Q: The target is a putative snRNP Sm-like protein: MDQARPLDALNRGRDKRVIIDLKNSKQFIGTLKAFDIHINTVLEDAEERVDGEAKRKLGTVFIRGDTIVSISLEK

The starting binder is an antibody Fv: VH: QITLKESGPTLVKPTQTLTLTCTFSGFSLENLLVAVSWIRQPPGKALEWLALIRGEFGSDNNPSLKSRLTVTKDTSKNQVVLTMTNMDPVDTATYYCARFHIPLGKDYWGQGTLVTVSS VL: DIQMTQSPSSLSTSVGDRVTITCRASQGISSYLAWYQQKPGKAPKLLIYEASTLQSGVASRFSGSGSGTDFTFTISSLQPEDVATYFCQQHDETPFTFGQGTKLEIK

Computed backbone of the complex, before any changes:
Amino acid sequence: MDQARPLDALNRGRDKRVIIDLKNSKQFIGTLKAFDIHINTVLEDAEERVDGEAKRKLGTVFIRGDTIVSISLEK
Amino acid sequence: QITLKESGPTLVKPTQTLTLTCTFSGFSLENLLVAVSWIRQPPGKALEWLALIRGEFGSDNNPSLKSRLTVTKDTSKNQVVLTMTNMDPVDTATYYCARFHIPLGKDYWGQGTLVTVSS
Amino acid sequence: DIQMTQSPSSLSTSVGDRVTITCRASQGISSYLAWYQQKPGKAPKLLIYEASTLQSGVASRFSGSGSGTDFTFTISSLQPEDVATYFCQQHDETPFTFGQGTKLEIK
């Protein structure tokens, strides 16, 4: 760990299943494939959840960074 | 509501080890977008970044203090602990913990705790 | 380590005046720069992040600009409550270094 950059935490989550919580209380679960410095994020094999309930499968999803509250590893 | 608060001794003697605890609420270190930072400010001087710790990853410590710093966490208690060895009077400062958020930087700060190092 | 050179170190001016503070990084930091306000006895408060984005709840008279190595912080019309010390900080790479601060006072 020679140095840390702000995005290093997200890079360590790349290709792992993540849970993304949005400001509107929706939740996406998918494989973290890409992101940028504004936290705009691409998930693959994504599933949308509303109120904790699975609602639909979405495949690949682009999520605007300004809508994201948190990104956590799925356990 | 996001809060952080520093706790620990306010007076230590030279050569002693300082242990400070940051207790936080309103966020989780499981969120990859956030971390907890330690920052200090000697009276009347500039702020100095000490360390950053993330939930699923280890800490990054300021290289100038690397061998003296240990930062650990207890996620079940929402706590981060700073340990600094071999304290010297030049380490007298107000110590802060703050939430680091990508891309915001340090958007929430504790009130700070003054630690005085003297014999 | 990335050196952050802030100027001026102190500034005294009048209510209503435009205030400009600069911060220069010793290497490119893209837009990973924040500006903080600190009043005596208080923790710093984030005003501007990502060089130019105003933090929620911060008055619109505060602004920031720049990218790369040269950054500017501006108060368009100084108010009495703006008396404080202002700091820049880069968070491109560790250690996340601060500028030495600019103490702002009213004449």
């Amino acid at each position: 760990m020679d140095q840390a950059r702000p995005l290093d935490a997200l890079n360590r989550g790349r290709d792992k299943r993540v849970i993304i919580d949005l400001k509107n209380s929706k939740q996406f679960i998918g494989t973290l494939k890409a992101f940028d410095i504004h936290i705009n994020t691409v998930l693959e094999d994504a599933e949308e959840r509303v109120d904790g309930e699975a609602k639909r499968k979405l495949g690949t999803v682009f999520i605007r960074g300004d809508t994201i509250v948190s990104i956590s590893l799925e356990k | 509501q996001i809060t952080l608060k520093e706790s620990g001794p306010t007076l230590v003697k030279p050569t002693q080890t300082l242990t400070l605890t940051c207790t936080f609420s309103g966020f989780s270190l499981e969120n990859l977008l956030v971390a907890v930072s330690w920052i200090r400010q000697p009276p009347g001087k500039a702020l100095e970044w000490l360390a950053l710790i993330r939930g699923e990853f280890g800490s990054d410590n300021n290289p100038s203090l690397k061998s003296r710093l240990t930062v650990t966490k207890d996620t079940s208690k929402n706590q981060v602990v700073l340990t600094m060895t071999n304290m010297d009077p030049v380490d007298t400062a107000t110590y802060y913990c703050a939430r680091f958020h990508i891309p915001l930087g340090k958007d929430y700060w504790g009130q700070g705790t003054l630690v005085t190092v003297s014999s | 380590d990335i050196q952050m050179t802030q100027s001026p170190s102190s500034l005294s001016t009048s209510v209503g005046d435009r205030v400009t503070i600069t911060c220069r990084a010793s290497q490119g930091i893209s837009s990973y720069l924040a500006w903080y306000q600190q009043k005596p006895g208080k923790a710093p408060k984030l005003l501007i992040y990502e060089a130019s984005t105003l933090q929620s709840g911060v008055a619109s008279r505060f602004s920031g600009s720049g990218s790369g190595t040269d950054f500017t912080f501006t108060i368009s019309s100084l108010q009495p409550e703006d008396v404080a010390t202002y700091f820049c900080q880069q968070h491109d790479e560790t250690p996340f270094t601060f500028g030495q601060g600019t103490k702002l006072e009213i004449k």

What is the site like?

A: It combines a helix carrying Pro6, Leu7, Ala9, Leu10 and Arg12, the loop before it, the Ile37 to Ile39 segment, and a strand from Val69 to Leu73. Numbering is sequential along each chain, including the antibody's. All structures and binding outcomes here are computed, not measured. The starting antibody cannot be placed reliably on the target.

Q: What does light-chain Thr94→Tyr do?

A: Predicted binding is essentially unchanged. With either residue in CDR-L3, the complex is too uncertain for contacts to be read. The start remains the parent sequence.

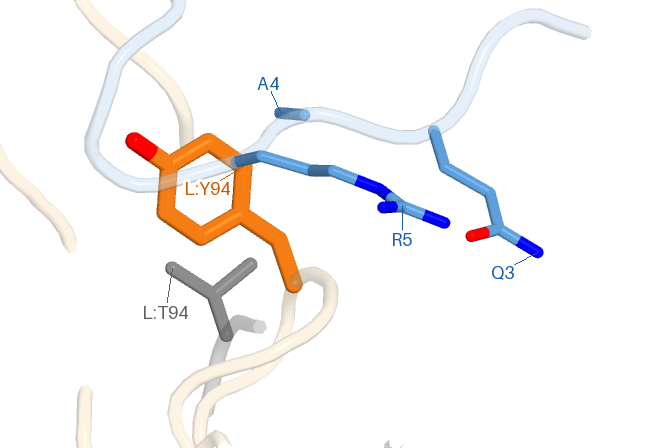
Light-chain Thr94→Tyr, with the old side chain gray, the new one orange, and target Gln3, Ala4 and Arg5 blue. In every panel, a dashed line is a polar contact in that particular model; the text counts only contacts that most of the models share.

Q: And heavy-chain Arg54→Trp?

A: This variant is predicted to bind far better. A defined complex emerges, with the CDR-H2 tryptophan against target Ala9. A broad ring probably suits that small nonpolar helix residue better than a charged arginine does. This becomes the parent sequence.

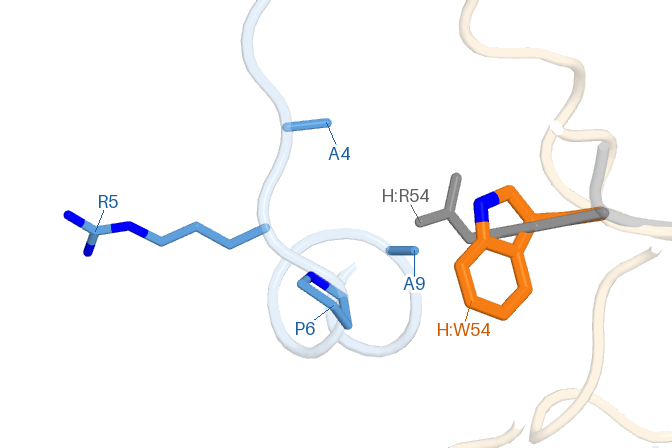
Heavy-chain Arg54→Trp, with target Pro6 and Ala9.

Q: What about heavy-chain Asn31→Phe?

A: It is a large predicted loss. In CDR-H1, Asn31 rests against target Ser70 and hydrogen-bonds to the Ile71 backbone. Phenylalanine's bulkier side chain cannot make that bond, which may be why the antibody no longer has a reliable placement.

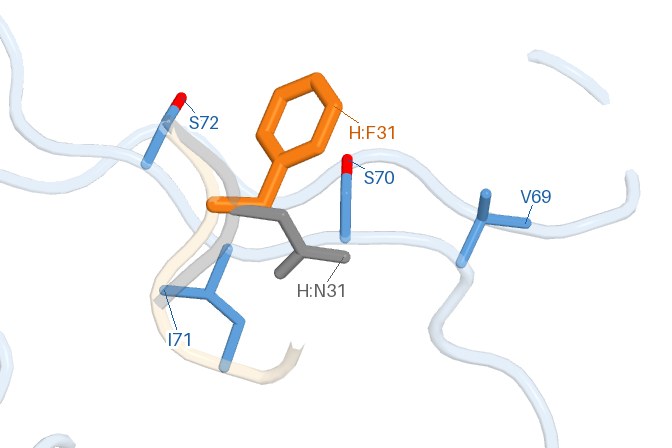
Heavy-chain Asn31→Phe, with target Val69 through Ser72.

Q: How does heavy-chain Leu32→Gly/Phe100→Val with light-chain Glu50→Asp fare?

A: The calculation strongly disfavors it, and the complex becomes uncertain. In the parent sequence, Leu32 contacts target Leu10, Ile71 and Leu73 and pairs backbones with Ile71. Phe100 meets target Pro6, while Glu50 grazes His38. Lost hydrophobic bulk is a plausible cause, but no single replacement can be blamed.

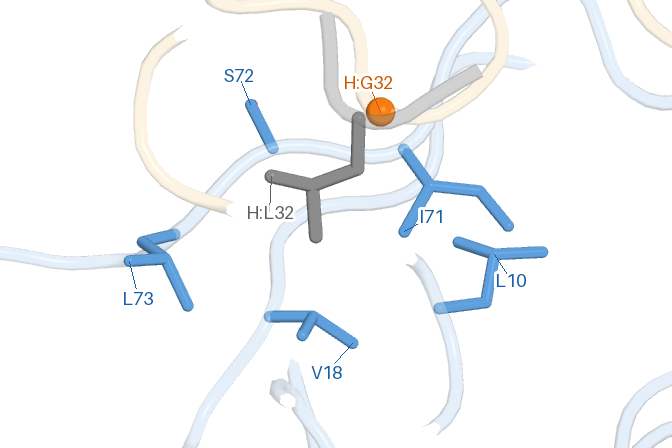
Heavy-chain Leu32→Gly, with target Leu10, Ile71 and Leu73.

Q: What happens with light-chain Phe96→Leu?

A: Predicted binding is reduced. The CDR-L3 phenylalanine lies against target Pro6, whereas leucine meets Ala4 instead, and heavy-chain Phe100 also loses Pro6. Poorer coverage of the proline may explain the result.

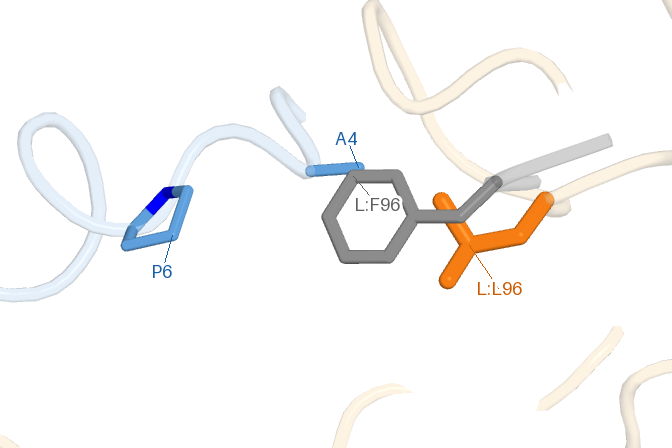
Light-chain Phe96→Leu, with target Ala4 and Pro6.

Q: And heavy-chain Glu56→Ile?

A: It is expected to hurt. Both CDR-H2 residues touch target Leu73, so the more hydrophobic one finds no new partner. Meanwhile, the neighboring heavy-chain Phe57 loses its backbone hydrogen bond to target Arg12.

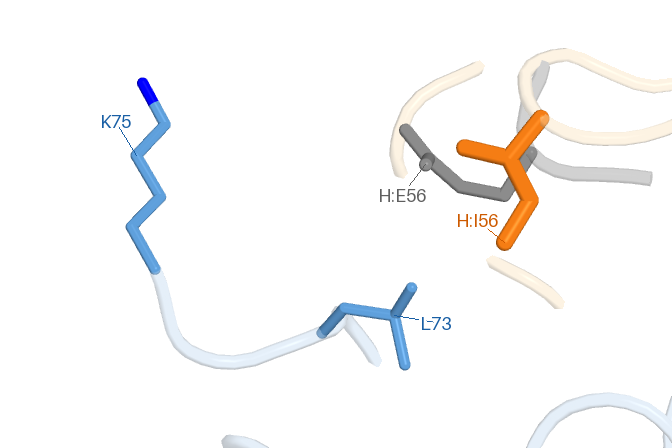
Heavy-chain Glu56→Ile, with target Leu73 and Lys75.

Q: What comes of heavy-chain Leu33→Met/Phe100→Ile/Ile102→Phe?

A: The variant is predicted to bind far worse, with no dependable arrangement on the target. Beforehand, Leu33 contacts target Ile39 and Ile71, Phe100 meets Pro6, and Ile102 spans Pro6 and Ile39. All the replacements are hydrophobic, suggesting that shape also matters somewhere in this group.

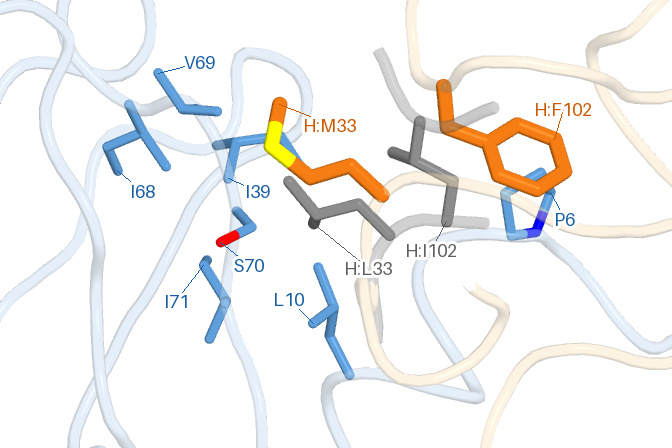
Heavy-chain Leu33→Met/Ile102→Phe, with target Pro6, Ile39 and Ile71.

Q: And heavy-chain Leu33→Pro alone?

A: Predicted binding is sharply reduced, and the complex is again ill-defined. Proline lacks leucine's reach toward target Ile39 and Ile71, and its constrained backbone may distort CDR-H1 where it pairs with the target strand.

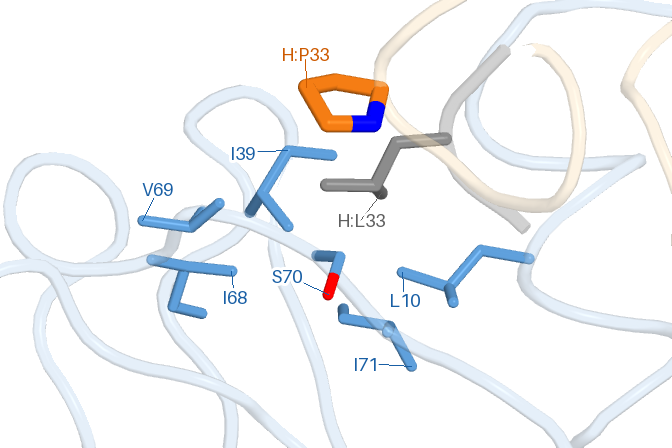
Heavy-chain Leu33→Pro, with target Leu10, Ile39 and Ile71.

Q: What about heavy-chain Pro103→Arg?

A: It brings a large predicted gain. The CDR-H3 proline only skims target Ile37 and Ile39, while arginine lies along His38, Ile39 and Asp66. Its length and positive charge plausibly suit a patch with an acidic edge, although no salt bridge is evident. Heavy-chain Phe57 also gains target Leu10, and light-chain Tyr32 hydrogen-bonds to the target's Ile37 backbone. This variant is the new parent sequence.

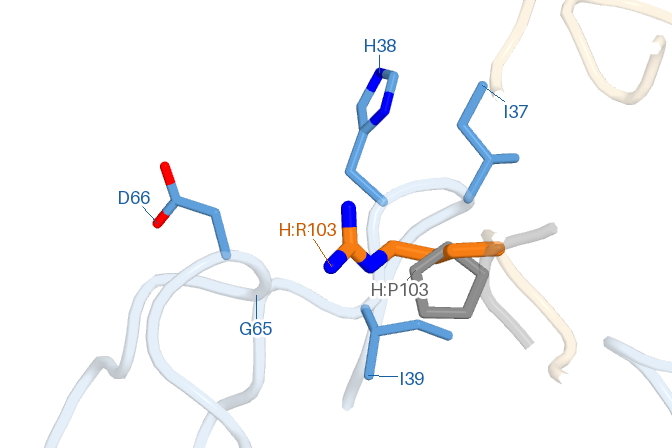
Heavy-chain Pro103→Arg, with target His38, Ile39 and Asp66.

Q: How does heavy-chain Leu33→Ile/Glu56→Asp with light-chain Glu50→Asp compare?

A: It is predicted to bind worse. Ile33 keeps leucine's partners, Asp56 trades target Leu73 for a salt bridge with Arg12, and Asp50 stays peripheral. Other contacts form, but heavy-chain Phe57 loses target Leu10 and its hydrogen bond to Arg12. The new salt bridge apparently does not offset the combined changes.

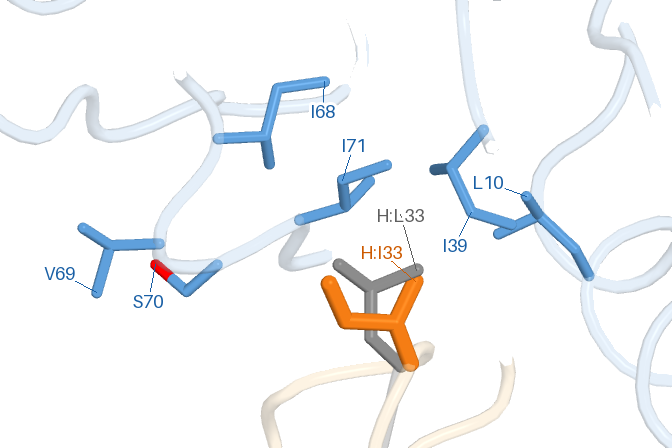
Heavy-chain Leu33→Ile, with target Leu10, Ile39 and Ile71.

Q: What does light-chain Thr94→Tyr do in this parent sequence?

A: It leaves predicted binding about the same. Tyrosine spreads across target Gln3 through Pro6 and keeps the backbone pairing with Ala4, but gives up threonine's side-chain hydrogen bond to that residue. These effects may cancel, and the parent sequence keeps threonine.

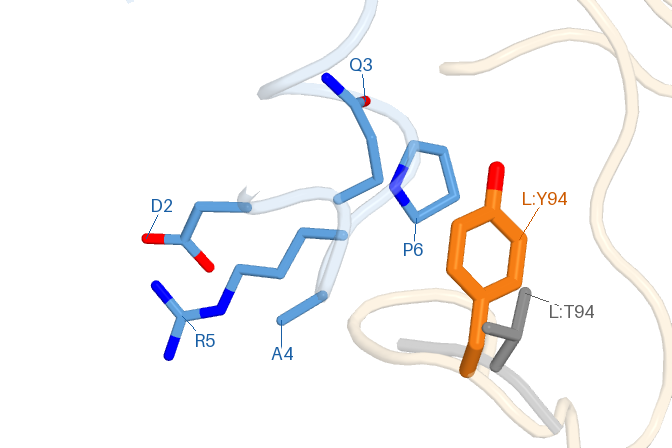
Light-chain Thr94→Tyr, with target Asp2 through Pro6.

Q: And heavy-chain Leu32→Thr/Leu33→Ile/Phe57→Tyr?

A: The combination is strongly disfavored by the calculation. Thr32 adds a hydrogen bond to the target's Ile71 backbone but loses leucine's nonpolar contacts with Leu10, Ile71 and Leu73. Ile33 lets go of target Ile39. Tyr57 bonds to the target's Ala9 backbone while losing Leu10 and the Arg12 hydrogen bond. Together, the new polar contacts seem a poor exchange for hydrophobic burial.

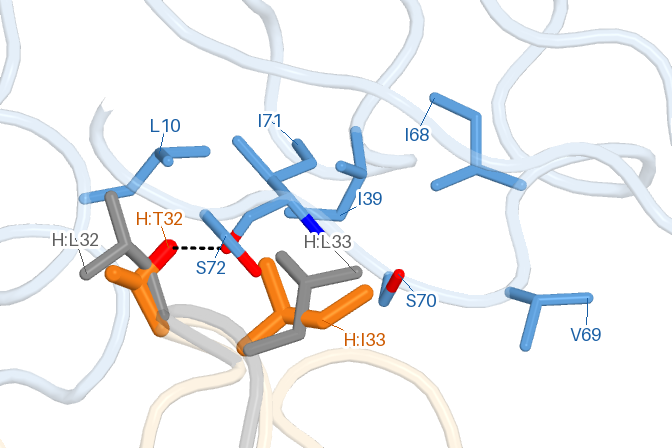
Heavy-chain Leu32→Thr/Leu33→Ile, with target Leu10, Ile39 and Ile71.

Q: What happens with heavy-chain Arg103→Met?

A: It is expected to hurt considerably. Methionine retains target His38 and Ile39 but misses Asp66, and heavy-chain Phe57 loses target Leu10. Alongside the proline comparison, this suggests that a long side chain is not enough, and that arginine's charged tip matters.

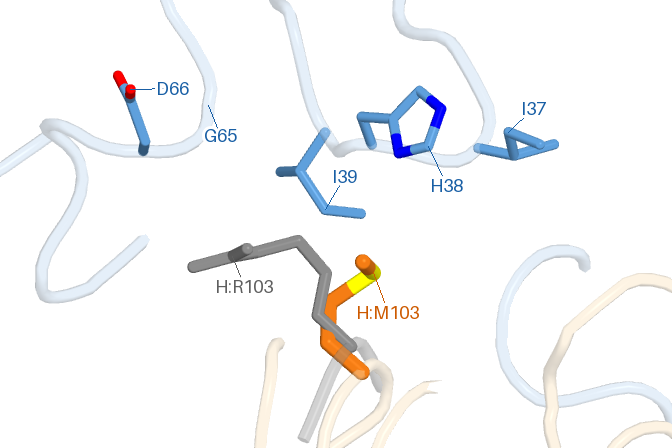
Heavy-chain Arg103→Met, with target His38, Ile39 and Asp66.

Q: What about heavy-chain Phe100→Ile with light-chain Tyr32→Leu/Glu50→Tyr?

A: Predicted binding falls steeply. None of the new residues holds a consistent contact with the target. Gone are Phe100's contact with target Pro6 and the CDR-L1 tyrosine's packing and hydrogen bond at Ile37, a bond leucine's side chain cannot make. The individual costs cannot be separated.

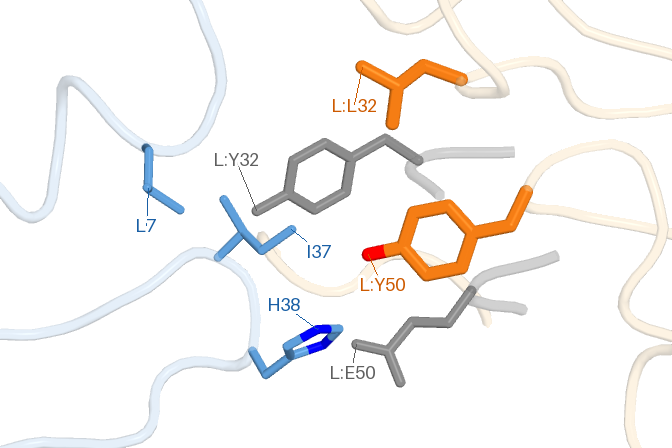
Light-chain Tyr32→Leu/Glu50→Tyr, with target Leu7, Ile37 and His38.

Q: And heavy-chain Phe100→His with light-chain Asp92→Ser/Phe96→Val?

A: This is a large predicted loss. Both His100 and Val96 fall away from target Pro6, and neutral Ser92 cannot keep aspartate's salt bridge with Arg5. Heavy-chain Asp60 gains a salt bridge with target Arg12, but CDR-H1 loses contacts with Leu10, Ile39 and Val69, so the disruption appears widespread.

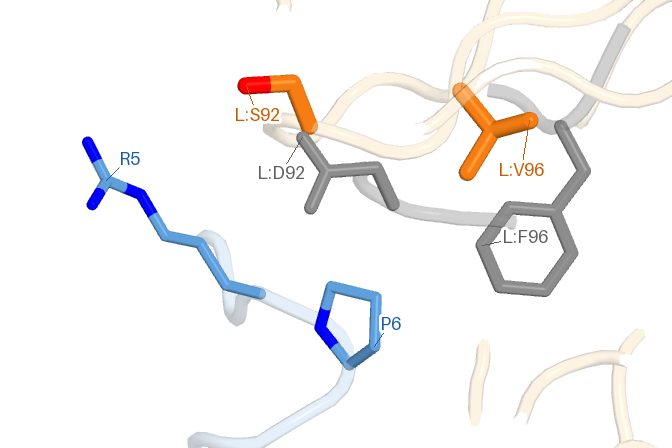
Light-chain Asp92→Ser/Phe96→Val, with target Arg5 and Pro6.

Q: How does heavy-chain Ile102→Thr fare?

A: The calculation disfavors it. Isoleucine in CDR-H3 reaches target Pro6 and Leu7, whereas threonine keeps only Pro6, and heavy-chain Trp54 and Phe57 also lose contacts with the helix. A smaller, polar side chain probably fits this nonpolar surface less well.

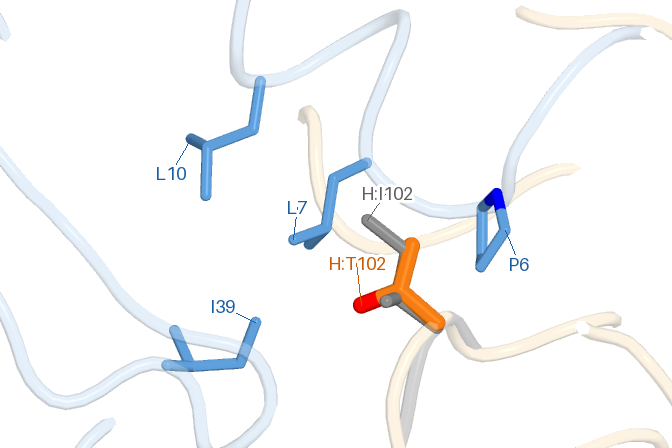
Heavy-chain Ile102→Thr, with target Pro6, Leu7, Leu10 and Ile39.

Q: What does light-chain His91→Met do?

A: It is predicted to bind much worse. Either residue merely brushes target Pro6, so direct contacts do not explain this. The effect may be indirect: heavy-chain Trp54 loses target Pro6, heavy-chain Phe57 loses Leu10, and light-chain Tyr32 loses its hydrogen bond to Ile37.

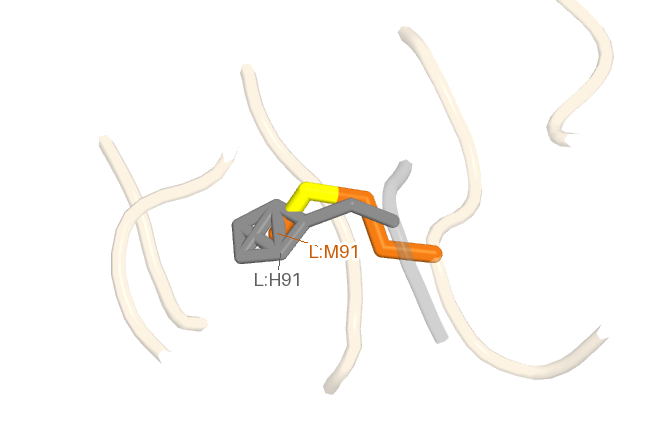
Light-chain His91→Met, with no target residue near enough to be drawn.

Q: And heavy-chain Phe57→Ser with light-chain Thr94→Tyr/Phe96→Leu?

A: Predicted binding is improved, and this becomes the parent sequence. Ser57 gives up the ring's contacts with the target helix and only grazes Arg12, but the heavy-chain Glu56 backbone now bonds to that arginine. Tyr94 covers target Gln3 through Pro6, and Leu96 stays on Pro6, which heavy-chain Leu52 joins as Ile102 leaves. Alone, Tyr94 is neutral and Leu96 is disfavored in an earlier parent sequence, while Ser57 never appears singly, so the credit goes to the combination.

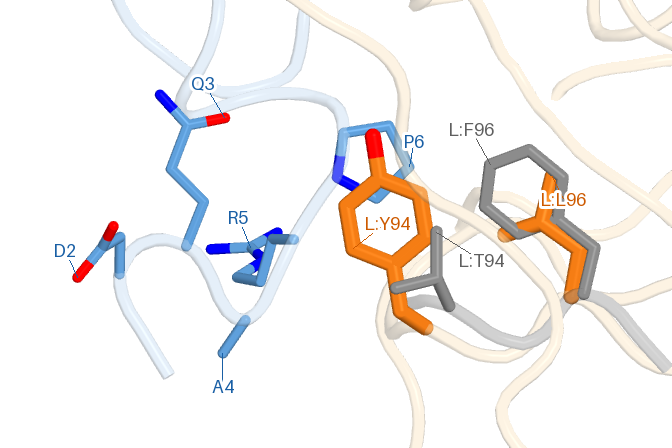
Light-chain Thr94→Tyr/Phe96→Leu, with target Asp2 through Pro6.

Q: Which design is best overall?

A: That variant, which is predicted to bind far better than the start and has a confidently modeled interface. It carries heavy-chain Arg54→Trp/Phe57→Ser/Pro103→Arg and light-chain Thr94→Tyr/Phe96→Leu: VH: QITLKESGPTLVKPTQTLTLTCTFSGFSLENLLVAVSWIRQPPGKALEWLALIWGESGSDNNPSLKSRLTVTKDTSKNQVVLTMTNMDPVDTATYYCARFHIRLGKDYWGQGTLVTVSS VL: DIQMTQSPSSLSTSVGDRVTITCRASQGISSYLAWYQQKPGKAPKLLIYEASTLQSGVASRFSGSGSGTDFTFTISSLQPEDVATYFCQQHDEYPLTFGQGTKLEIK

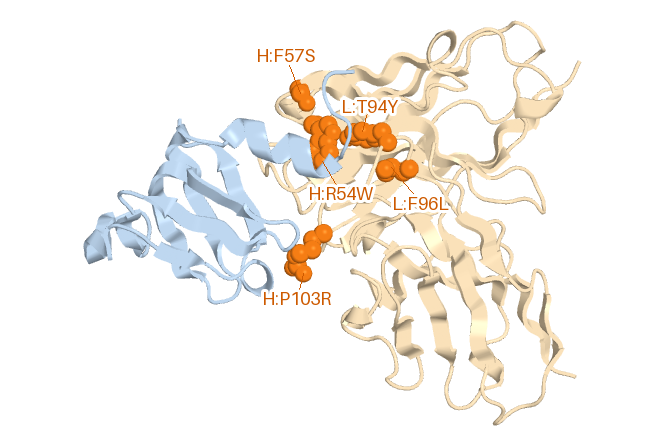
The whole final complex, with the target pale blue, the binder pale orange, and side chains that differ from the start as orange spheres.

Q: What does this target want from a binder?

A: The predictions favor well-fitted nonpolar cover for the helix and adjoining strand. Heavy-chain Trp54 lies over target Pro6 and Ala9, with heavy-chain Phe100 and light-chain Leu96 also on Pro6. Heavy-chain Ile102 meets target Leu7, and heavy-chain Leu32 and Leu33 cover target Leu10 and Ile71.

Around that core, they favor polar groups in particular places: heavy-chain Asn31 bonding to the strand's backbone, heavy-chain Arg103 beside target His38 and Ile39, light-chain Tyr32 at target Ile37, and light-chain Asp92 opposite target Arg5.

In the heavy chain, they disfavor phenylalanine at 31, proline at 33, isoleucine at 56, threonine at 102, and proline or methionine at 103, as well as the combinations that shrink Leu32 or replace Phe100. They also favor keeping light-chain His91, despite how little it touches the target.